Interface mutations in a helical minibinder against Aste57867_19595

The starting design was an 87-residue, four-helix minibinder modelled against the Aste57867_19595 protein of Aphanomyces stellatus, or possibly a single domain of it. All complexes described here were predicted, and the effects on binding were computed from their interfaces rather than measured.

Target sequence: MSPTTTHLKEGKANSLVFAGVNFNIYKVRIQAKLRDKGLWKVVSGEDTRDDDADDDDEFDSKEDKAFDILVNSLDDDNLAYVSHVTTSKEVWDLLVTRYEARTYAEVSHVIHELHTKVYAPGSSMQKHVTDMRGLQQKLLLMGSRVDDDMLGRILLTSVKEAFPRRWKYCAAANRLQRSTRLPTGCWPRKMK

Starting design: SGLFSDEAFSEIVDLLKTVPGIPIDLLHKLLQFFENVADLYESGELESEEVREALVERFMEIVEEILPFMDDEQVQELQDIIERYAQ

A model of the two together, with the target as the first chain:
Amino acid sequence: MSPTTTHLKEGKANSLVFAGVNFNIYKVRIQAKLRDKGLWKVVSGEDTRDDDADDDDEFDSKEDKAFDILVNSLDDDNLAYVSHVTTSKEVWDLLVTRYEARTYAEVSHVIHELHTKVYAPGSSMQKHVTDMRGLQQKLLLMGSRVDDDMLGRILLTSVKEAFPRRWKYCAAANRLQRSTRLPTGCWPRKMK
Amino acid sequence: SGLFSDEAFSEIVDLLKTVPGIPIDLLHKLLQFFENVADLYESGELESEEVREALVERFMEIVEEILPFMDDEQVQELQDIIERYAQ
């Protein structure tokens, strides 16, 4: 029954398995899950164990649940990285520390790629625009927003620099345009 | 020069960079149009008066979609560019 078993194993086991990519997305999802269960304040350190009490069953129960949720949300590499600590706050702080520099570097790289992308002569405009939208979406998922006005200006810049070489190559179109009439009736009504 | 020349394209791009709020899909439509013109030039199809007339009509359709995002000075500048290179 391998097809049925395969679908069951994939379907609902754990949709929140963090593999070291898109930490900002993982951060939002895991915080929401922990808040829904009333556990986030334990993880953040806003809620702490009462050191003056011999026991604190409510805190310890929440800590056990929070630790379980966090540990089971991690791939093996991240689990190994945090394997030496025993509290949910320590797990969380280690993950934040590990990925703060990675997240910054990833965002900086994508921003640089977006701002330096150039439309190559003879390539596809469809692919170029799609690639730029992909970079915009990638930044949004990393928590860094490039709005559409900025993307439009970046797109126009990326095409202008490449196109001067291409349009020099197409200079003969200028002579064909001299034989083309642009009748007044072709103007949009607003421009009349 | 001409309406679909390097110089006209450069001036249109410079103007559009000053216009806020133009949807990316509309910018894409315009840029795809200019890529299509370049492809038609390379294939020799721009020798046909029918092709050139169709391209002018298509260009003006796209311009009409862009005009709502422009103020009066920007519209006048675009008209000036088109008239200058269409002669």

The binder's first two helices lay along a hydrophobic target surface that included Met125, Leu155, Leu156, Val159, Phe163 and Trp167. Around it, binder Asp14, Asp25 and Asp39 formed salt bridges with target Lys160, Arg133 and Arg166, respectively. The third and fourth helices covered another patch, made of target Leu182, Trp187, Pro188 and Met191. Mutations were always made in the binder, on the best sequence so far, termed the working design.

(1) His28→Tyr + Glu42→Lys altered the second helix, where the histidine rested against target Gln126 and Val129 and the glutamate grazed Arg166. Predicted binding was greatly reduced, and the starting design was retained. Tyr28 additionally reached target Met125, but the binder shifted and its Asp39 lost the salt bridge to Arg166. The larger ring, or a positive charge near that arginine, may have displaced the helix.

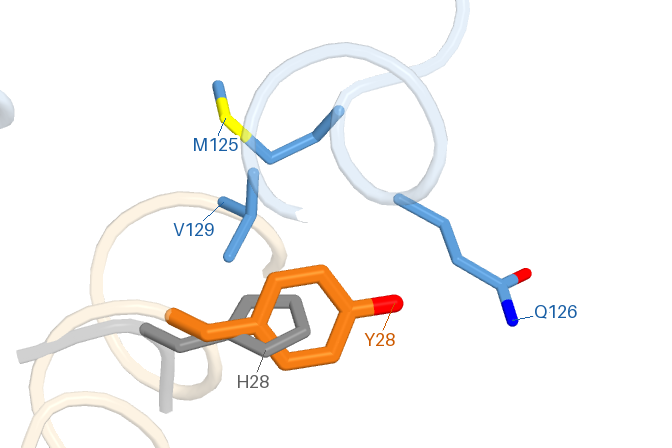
His28→Tyr is shown with the old side chain in gray, the new one in orange and target Met125, Gln126 and Val129 in blue. Here and below, any dashes link polar atoms that lie close in one sampled model; some don't hold up in repeat predictions, and the text doesn't count them.

(2) In the first helix, Asp6→Leu + Leu16→Asp replaced a residue lying against target Trp167 and another that brushed Leu156. The pair was predicted to be severely damaging and was discarded. No reliable binding arrangement emerged, so contacts could not explain the loss, although an aspartate in place of leucine could have disturbed hydrophobic packing.

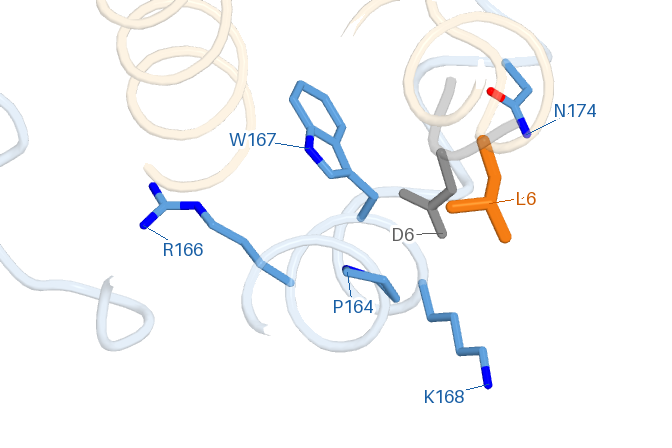
Asp6→Leu is superimposed on the earlier pose, near target Pro164, Trp167 and Lys168.

(3) Leu31→Ile + Tyr41→Phe changed two second-helix residues, the leucine nestled among target Met125, Leu155 and Val159 and the tyrosine against Cys170. By the model, this design was far less likely to bind, and it was dropped. It could not be placed on the target with confidence. Isoleucine's branching near the backbone may have fitted poorly, but the missing tyrosine hydroxyl could also have mattered.

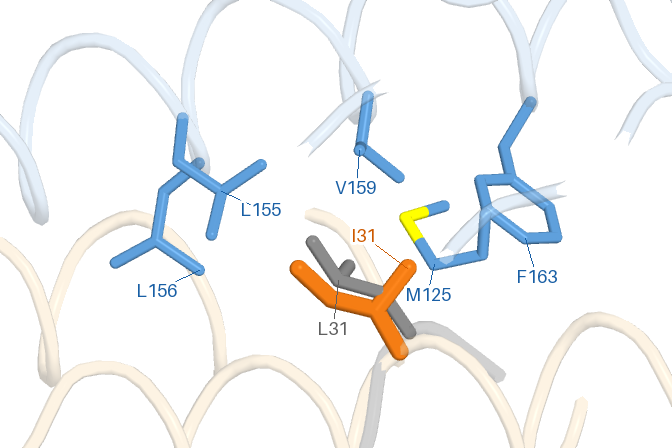
Leu31→Ile appears among target Met125, Leu155 and Val159.

(4) Asp6→Glu + Glu7→Gln lengthened the acidic side chain beside target Trp167 and neutralized a neighbour with no persistent target contact. Predicted binding was improved, and this became the working design. Glu6 touched target Pro164 as well as Trp167, Gln7 remained free of the target, and binder Leu67 gained contact with target Lys190. Glutamate's longer reach plausibly helped, though neither mutation was tested alone.

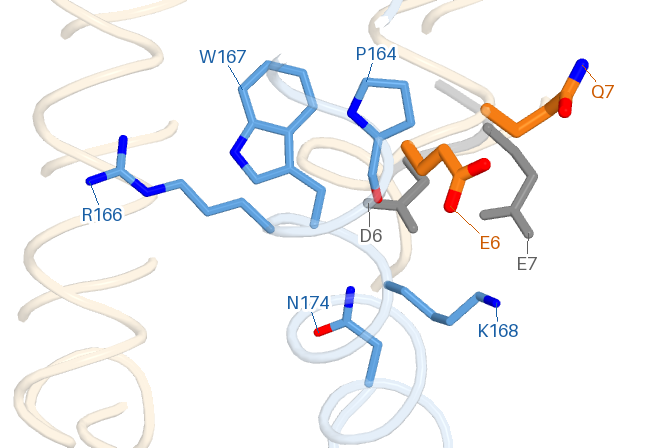
Asp6→Glu + Glu7→Gln is drawn with target Pro164, Arg166 and Trp167.

(5) Phe9→Tyr + Ser10→Glu modified a first-helix ring seated on target Val159 and Phe163 and a serine at the edge of Lys160. Predicted affinity was lower, so neither was kept. Tyr9 hydrogen-bonded to the backbone of target Val159 and Glu10 met Pro164. Elsewhere, binder Glu35 gained a salt bridge to target Arg166, but both it and Tyr41 lost hydrogen bonds to the target backbone. The local gains may have come at the second helix's expense.

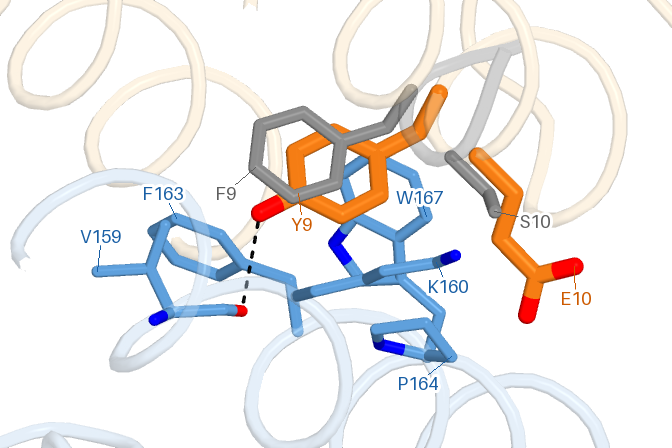
Phe9→Tyr + Ser10→Glu is shown beside target Val159, Lys160, Phe163 and Pro164.

(6) Val13→Ser + Ile24→Ala shortened two side chains, the first in contact with target Leu156 and Lys160, the second with Arg133, Asp148 and Leu151. The design underperformed badly in silico and was set aside. Its position on the target was uncertain, which could reflect the loss of nonpolar surface from two helices at once.

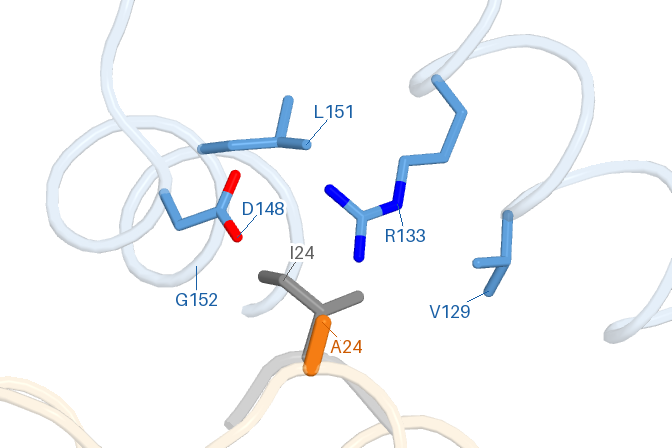
Ile24→Ala is overlaid on the earlier pose, with target Arg133, Asp148 and Leu151.

(7) Glu6→Arg + Leu67→Lys placed positive charges where the glutamate had met target Pro164 and Trp167 and the third-helix leucine had met Pro188, Lys190 and Met191. The pair was predicted to be tolerated, without a gain, and was not adopted. The binder shifted, Arg6 kept only Pro164, and Lys67 disengaged. A new contact between binder Phe4 and target Trp187 perhaps compensated.

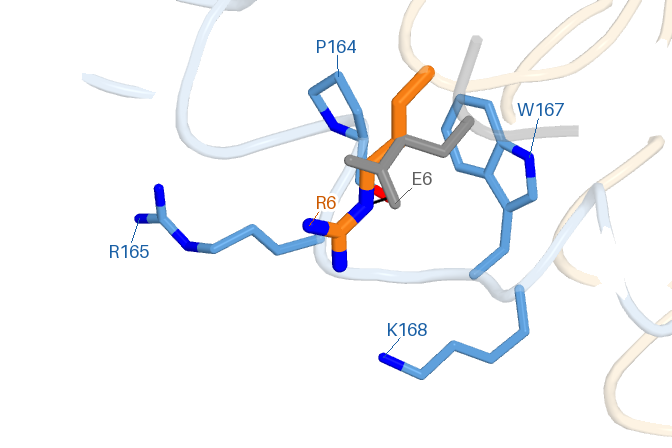
Glu6→Arg appears near target Pro164, Arg165 and Trp167.

(8) Leu31→Tyr + Arg52→Asp exchanged the leucine facing target Met125, Leu155 and Val159 and reversed a third-helix charge that had no lasting target partner. Predicted affinity was much lower, and the working design stood. The model found no dependable complex. Tyrosine may have been too bulky for the site, or the charge reversal may have unsettled the binder itself.

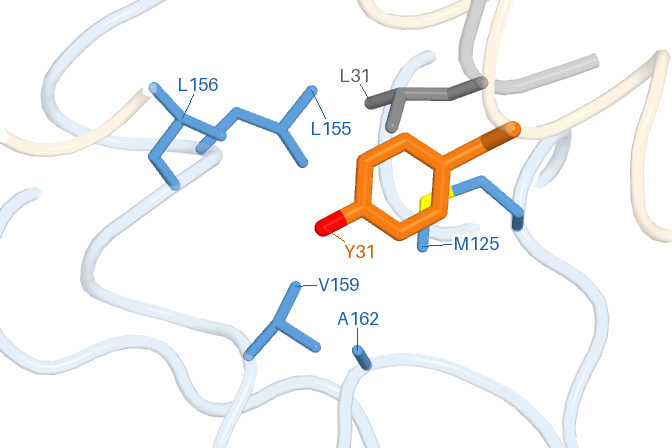
Leu31→Tyr is drawn among target Met125, Leu155, Leu156 and Val159.

(9) Glu6→Ile + Leu31→Lys removed the charge beside target Pro164 and Trp167 and introduced one opposite Met125, Leu155 and Val159. These mutations were predicted to be highly damaging and were rejected. Again, no trustworthy pose was obtained. Burying lysine among nonpolar residues would probably be costly, although a contribution from Ile6 could not be excluded.

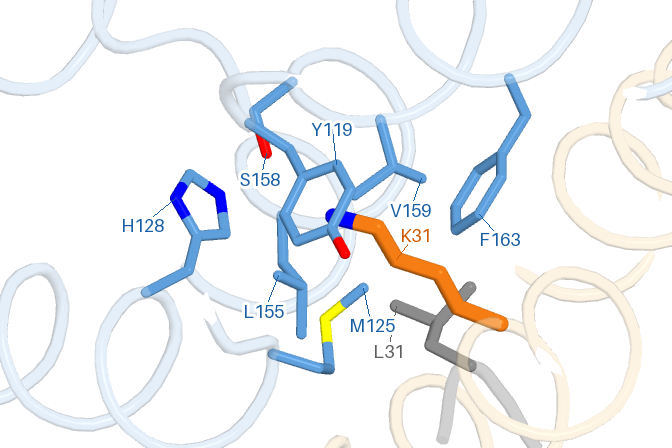
Leu31→Lys is laid over the earlier pose, beside target Met125, Leu155 and Val159.

(10) His28→Gln + Ala86→Ser replaced the histidine on target Gln126 and Val129 and a fourth-helix alanine that skimmed Thr180, Arg181 and Leu182. Predicted binding was essentially unchanged, and the working design was retained. Gln28 kept only Val129, while Ser86 lightly touched Leu182. The histidine's contact with Gln126 therefore seemed dispensable.

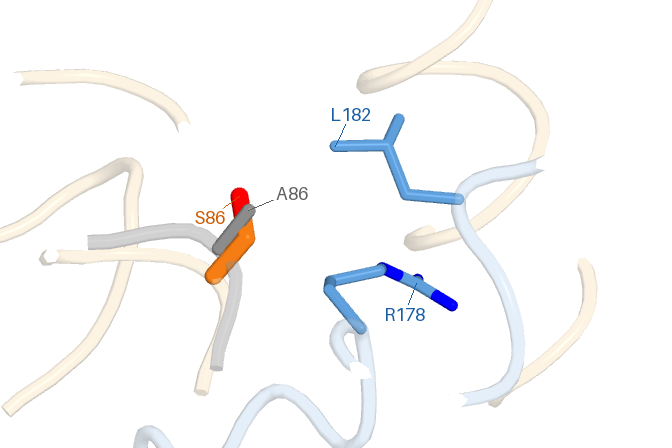
Ala86→Ser is shown with target Arg178 and Leu182.

(11) His28→Gln + Glu35→Met paired the same histidine mutation with replacement of a second-helix glutamate that hydrogen-bonded to target Tyr119 and the Met125 backbone and lay against Phe163. The combination was predicted to be advantageous, and both mutations were carried forward. Met35 rested on target Tyr119 and Phe163, and Gln28 on Val129, while binder Ser10 gained a hydrogen bond to target Lys160. Comparison with design 10 suggested that a flexible nonpolar chain suited these aromatic rings, although Met35 was never tested without Gln28.

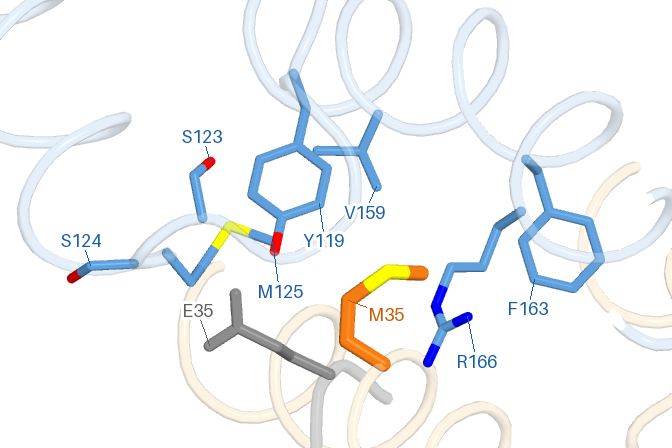
Glu35→Met appears beside target Tyr119, Met125 and Phe163.

(12) Tyr41→Met + Ala86→Ser removed a ring that contacted target Cys170, Ala172 and Ala173 and hydrogen-bonded to the Ala173 backbone, together with the alanine on Leu182. By the model, binding was about as likely as before, and the pair was not kept. Met41 lay against target Trp167 and made a backbone hydrogen bond with Arg175, while Ser86 stayed on Leu182. One set of contacts had apparently been traded for a comparable one.

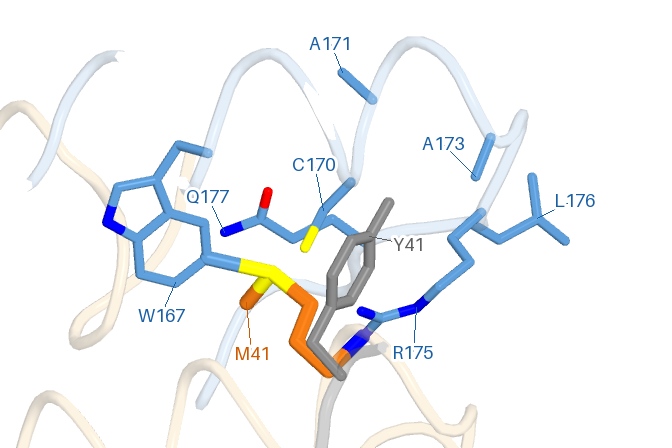
Tyr41→Met is drawn with target Trp167, Cys170, Ala173 and Arg175.

(13) Leu67→Met + Gln79→Arg involved the second patch. The leucine touched target Pro188, Lys190 and Met191, and the glutamine lay on Trp187 while hydrogen-bonding to the backbone of Met191 and Lys192. Predicted affinity was similar, leaving the working design in place. Met67 touched the same residues, and Arg79 preserved the Trp187 contact and the bond to Met191, suggesting that other long side chains could serve here.

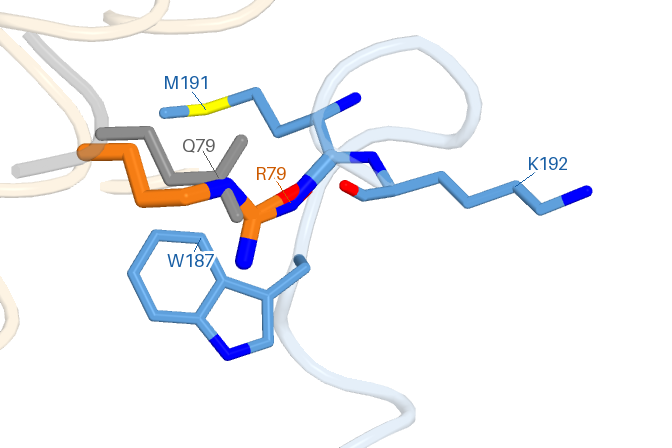
Gln79→Arg is shown against target Trp187, Met191 and Lys192.

(14) Pro20→Tyr + Tyr41→Ile changed a loop residue in marginal contact with target Asp149 and the ring on Cys170, Ala172 and Ala173. The mutations were predicted to be tolerated but brought no advantage, and were left behind. Tyr20 remained peripheral, and Ile41 only grazed target Trp167 and Ala173, implying that the contacts of Tyr41 were not essential.

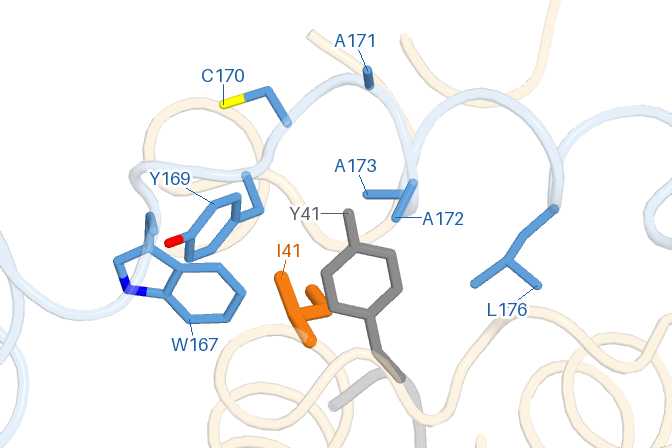
Tyr41→Ile appears near target Trp167, Cys170 and Ala173.

(15) Ala38→Leu + Tyr41→Met enlarged the alanine against target Arg166 and, one helical turn away, again replaced the tyrosine on Cys170, Ala172 and Ala173. This design outperformed the working design in silico and succeeded it. Leu38 reached target Phe163, Arg166 and Trp167, while Met41 met Trp167, Cys170 and Ala171. Since Met41 had brought no gain in design 12, the benefit probably came from leucine filling space beside the aromatic rings, alone or in concert with the methionine.

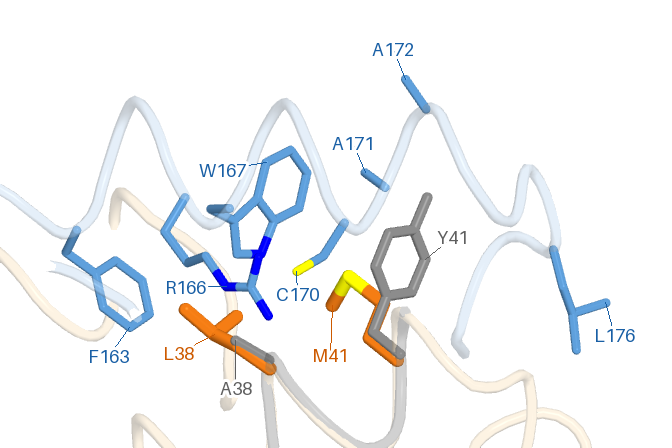
Ala38→Leu + Tyr41→Met is drawn with target Phe163, Arg166, Trp167 and Cys170.

Design 15 was the best overall, with predicted binding greatly improved over the start. It carried Asp6→Glu + Glu7→Gln + His28→Gln + Glu35→Met + Ala38→Leu + Tyr41→Met.

Final design: SGLFSEQAFSEIVDLLKTVPGIPIDLLQKLLQFFMNVLDLMESGELESEEVREALVERFMEIVEEILPFMDDEQVQELQDIIERYAQ

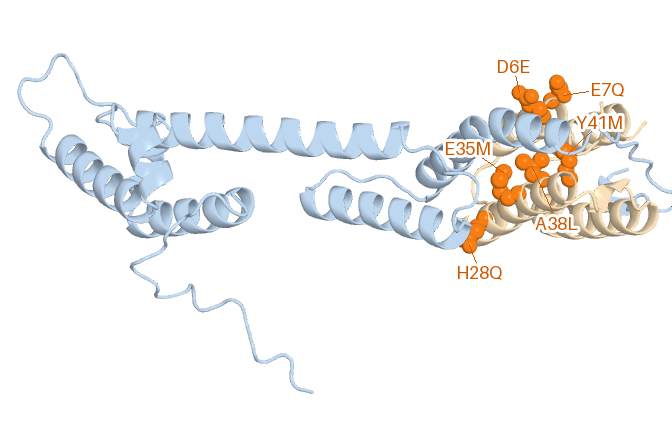
The final complex is shown with the target in pale blue, the binder in pale orange and the mutated side chains as orange spheres.

Taken together, the predictions favored a binder that covered the target's hydrophobic surface closely. Binder Phe9, Val13, Ile24, Leu27, Leu31 and Phe34 formed the core, and nonpolar Met35, Leu38 and Met41 extended it over target Tyr119, Phe163 and Trp167. At the rim, the preferred design placed Glu6 beside target Pro164, Asp14 against Lys160, and Asp39 and Glu42 against Arg166. Binder Met60, Gln79 and Ile82 covered target Trp187, while positions 20, 67, 79 and 86 accepted alternatives. The predictions disfavored designs that replaced Leu31, shrank Val13 and Ile24, made positions 9 and 10 larger and more polar, combined Tyr28 with Lys42, or combined Leu6 with Asp16. Each warning rested on paired mutations, but the most consistent was to keep leucine at position 31, since every design without it fared far worse in the model.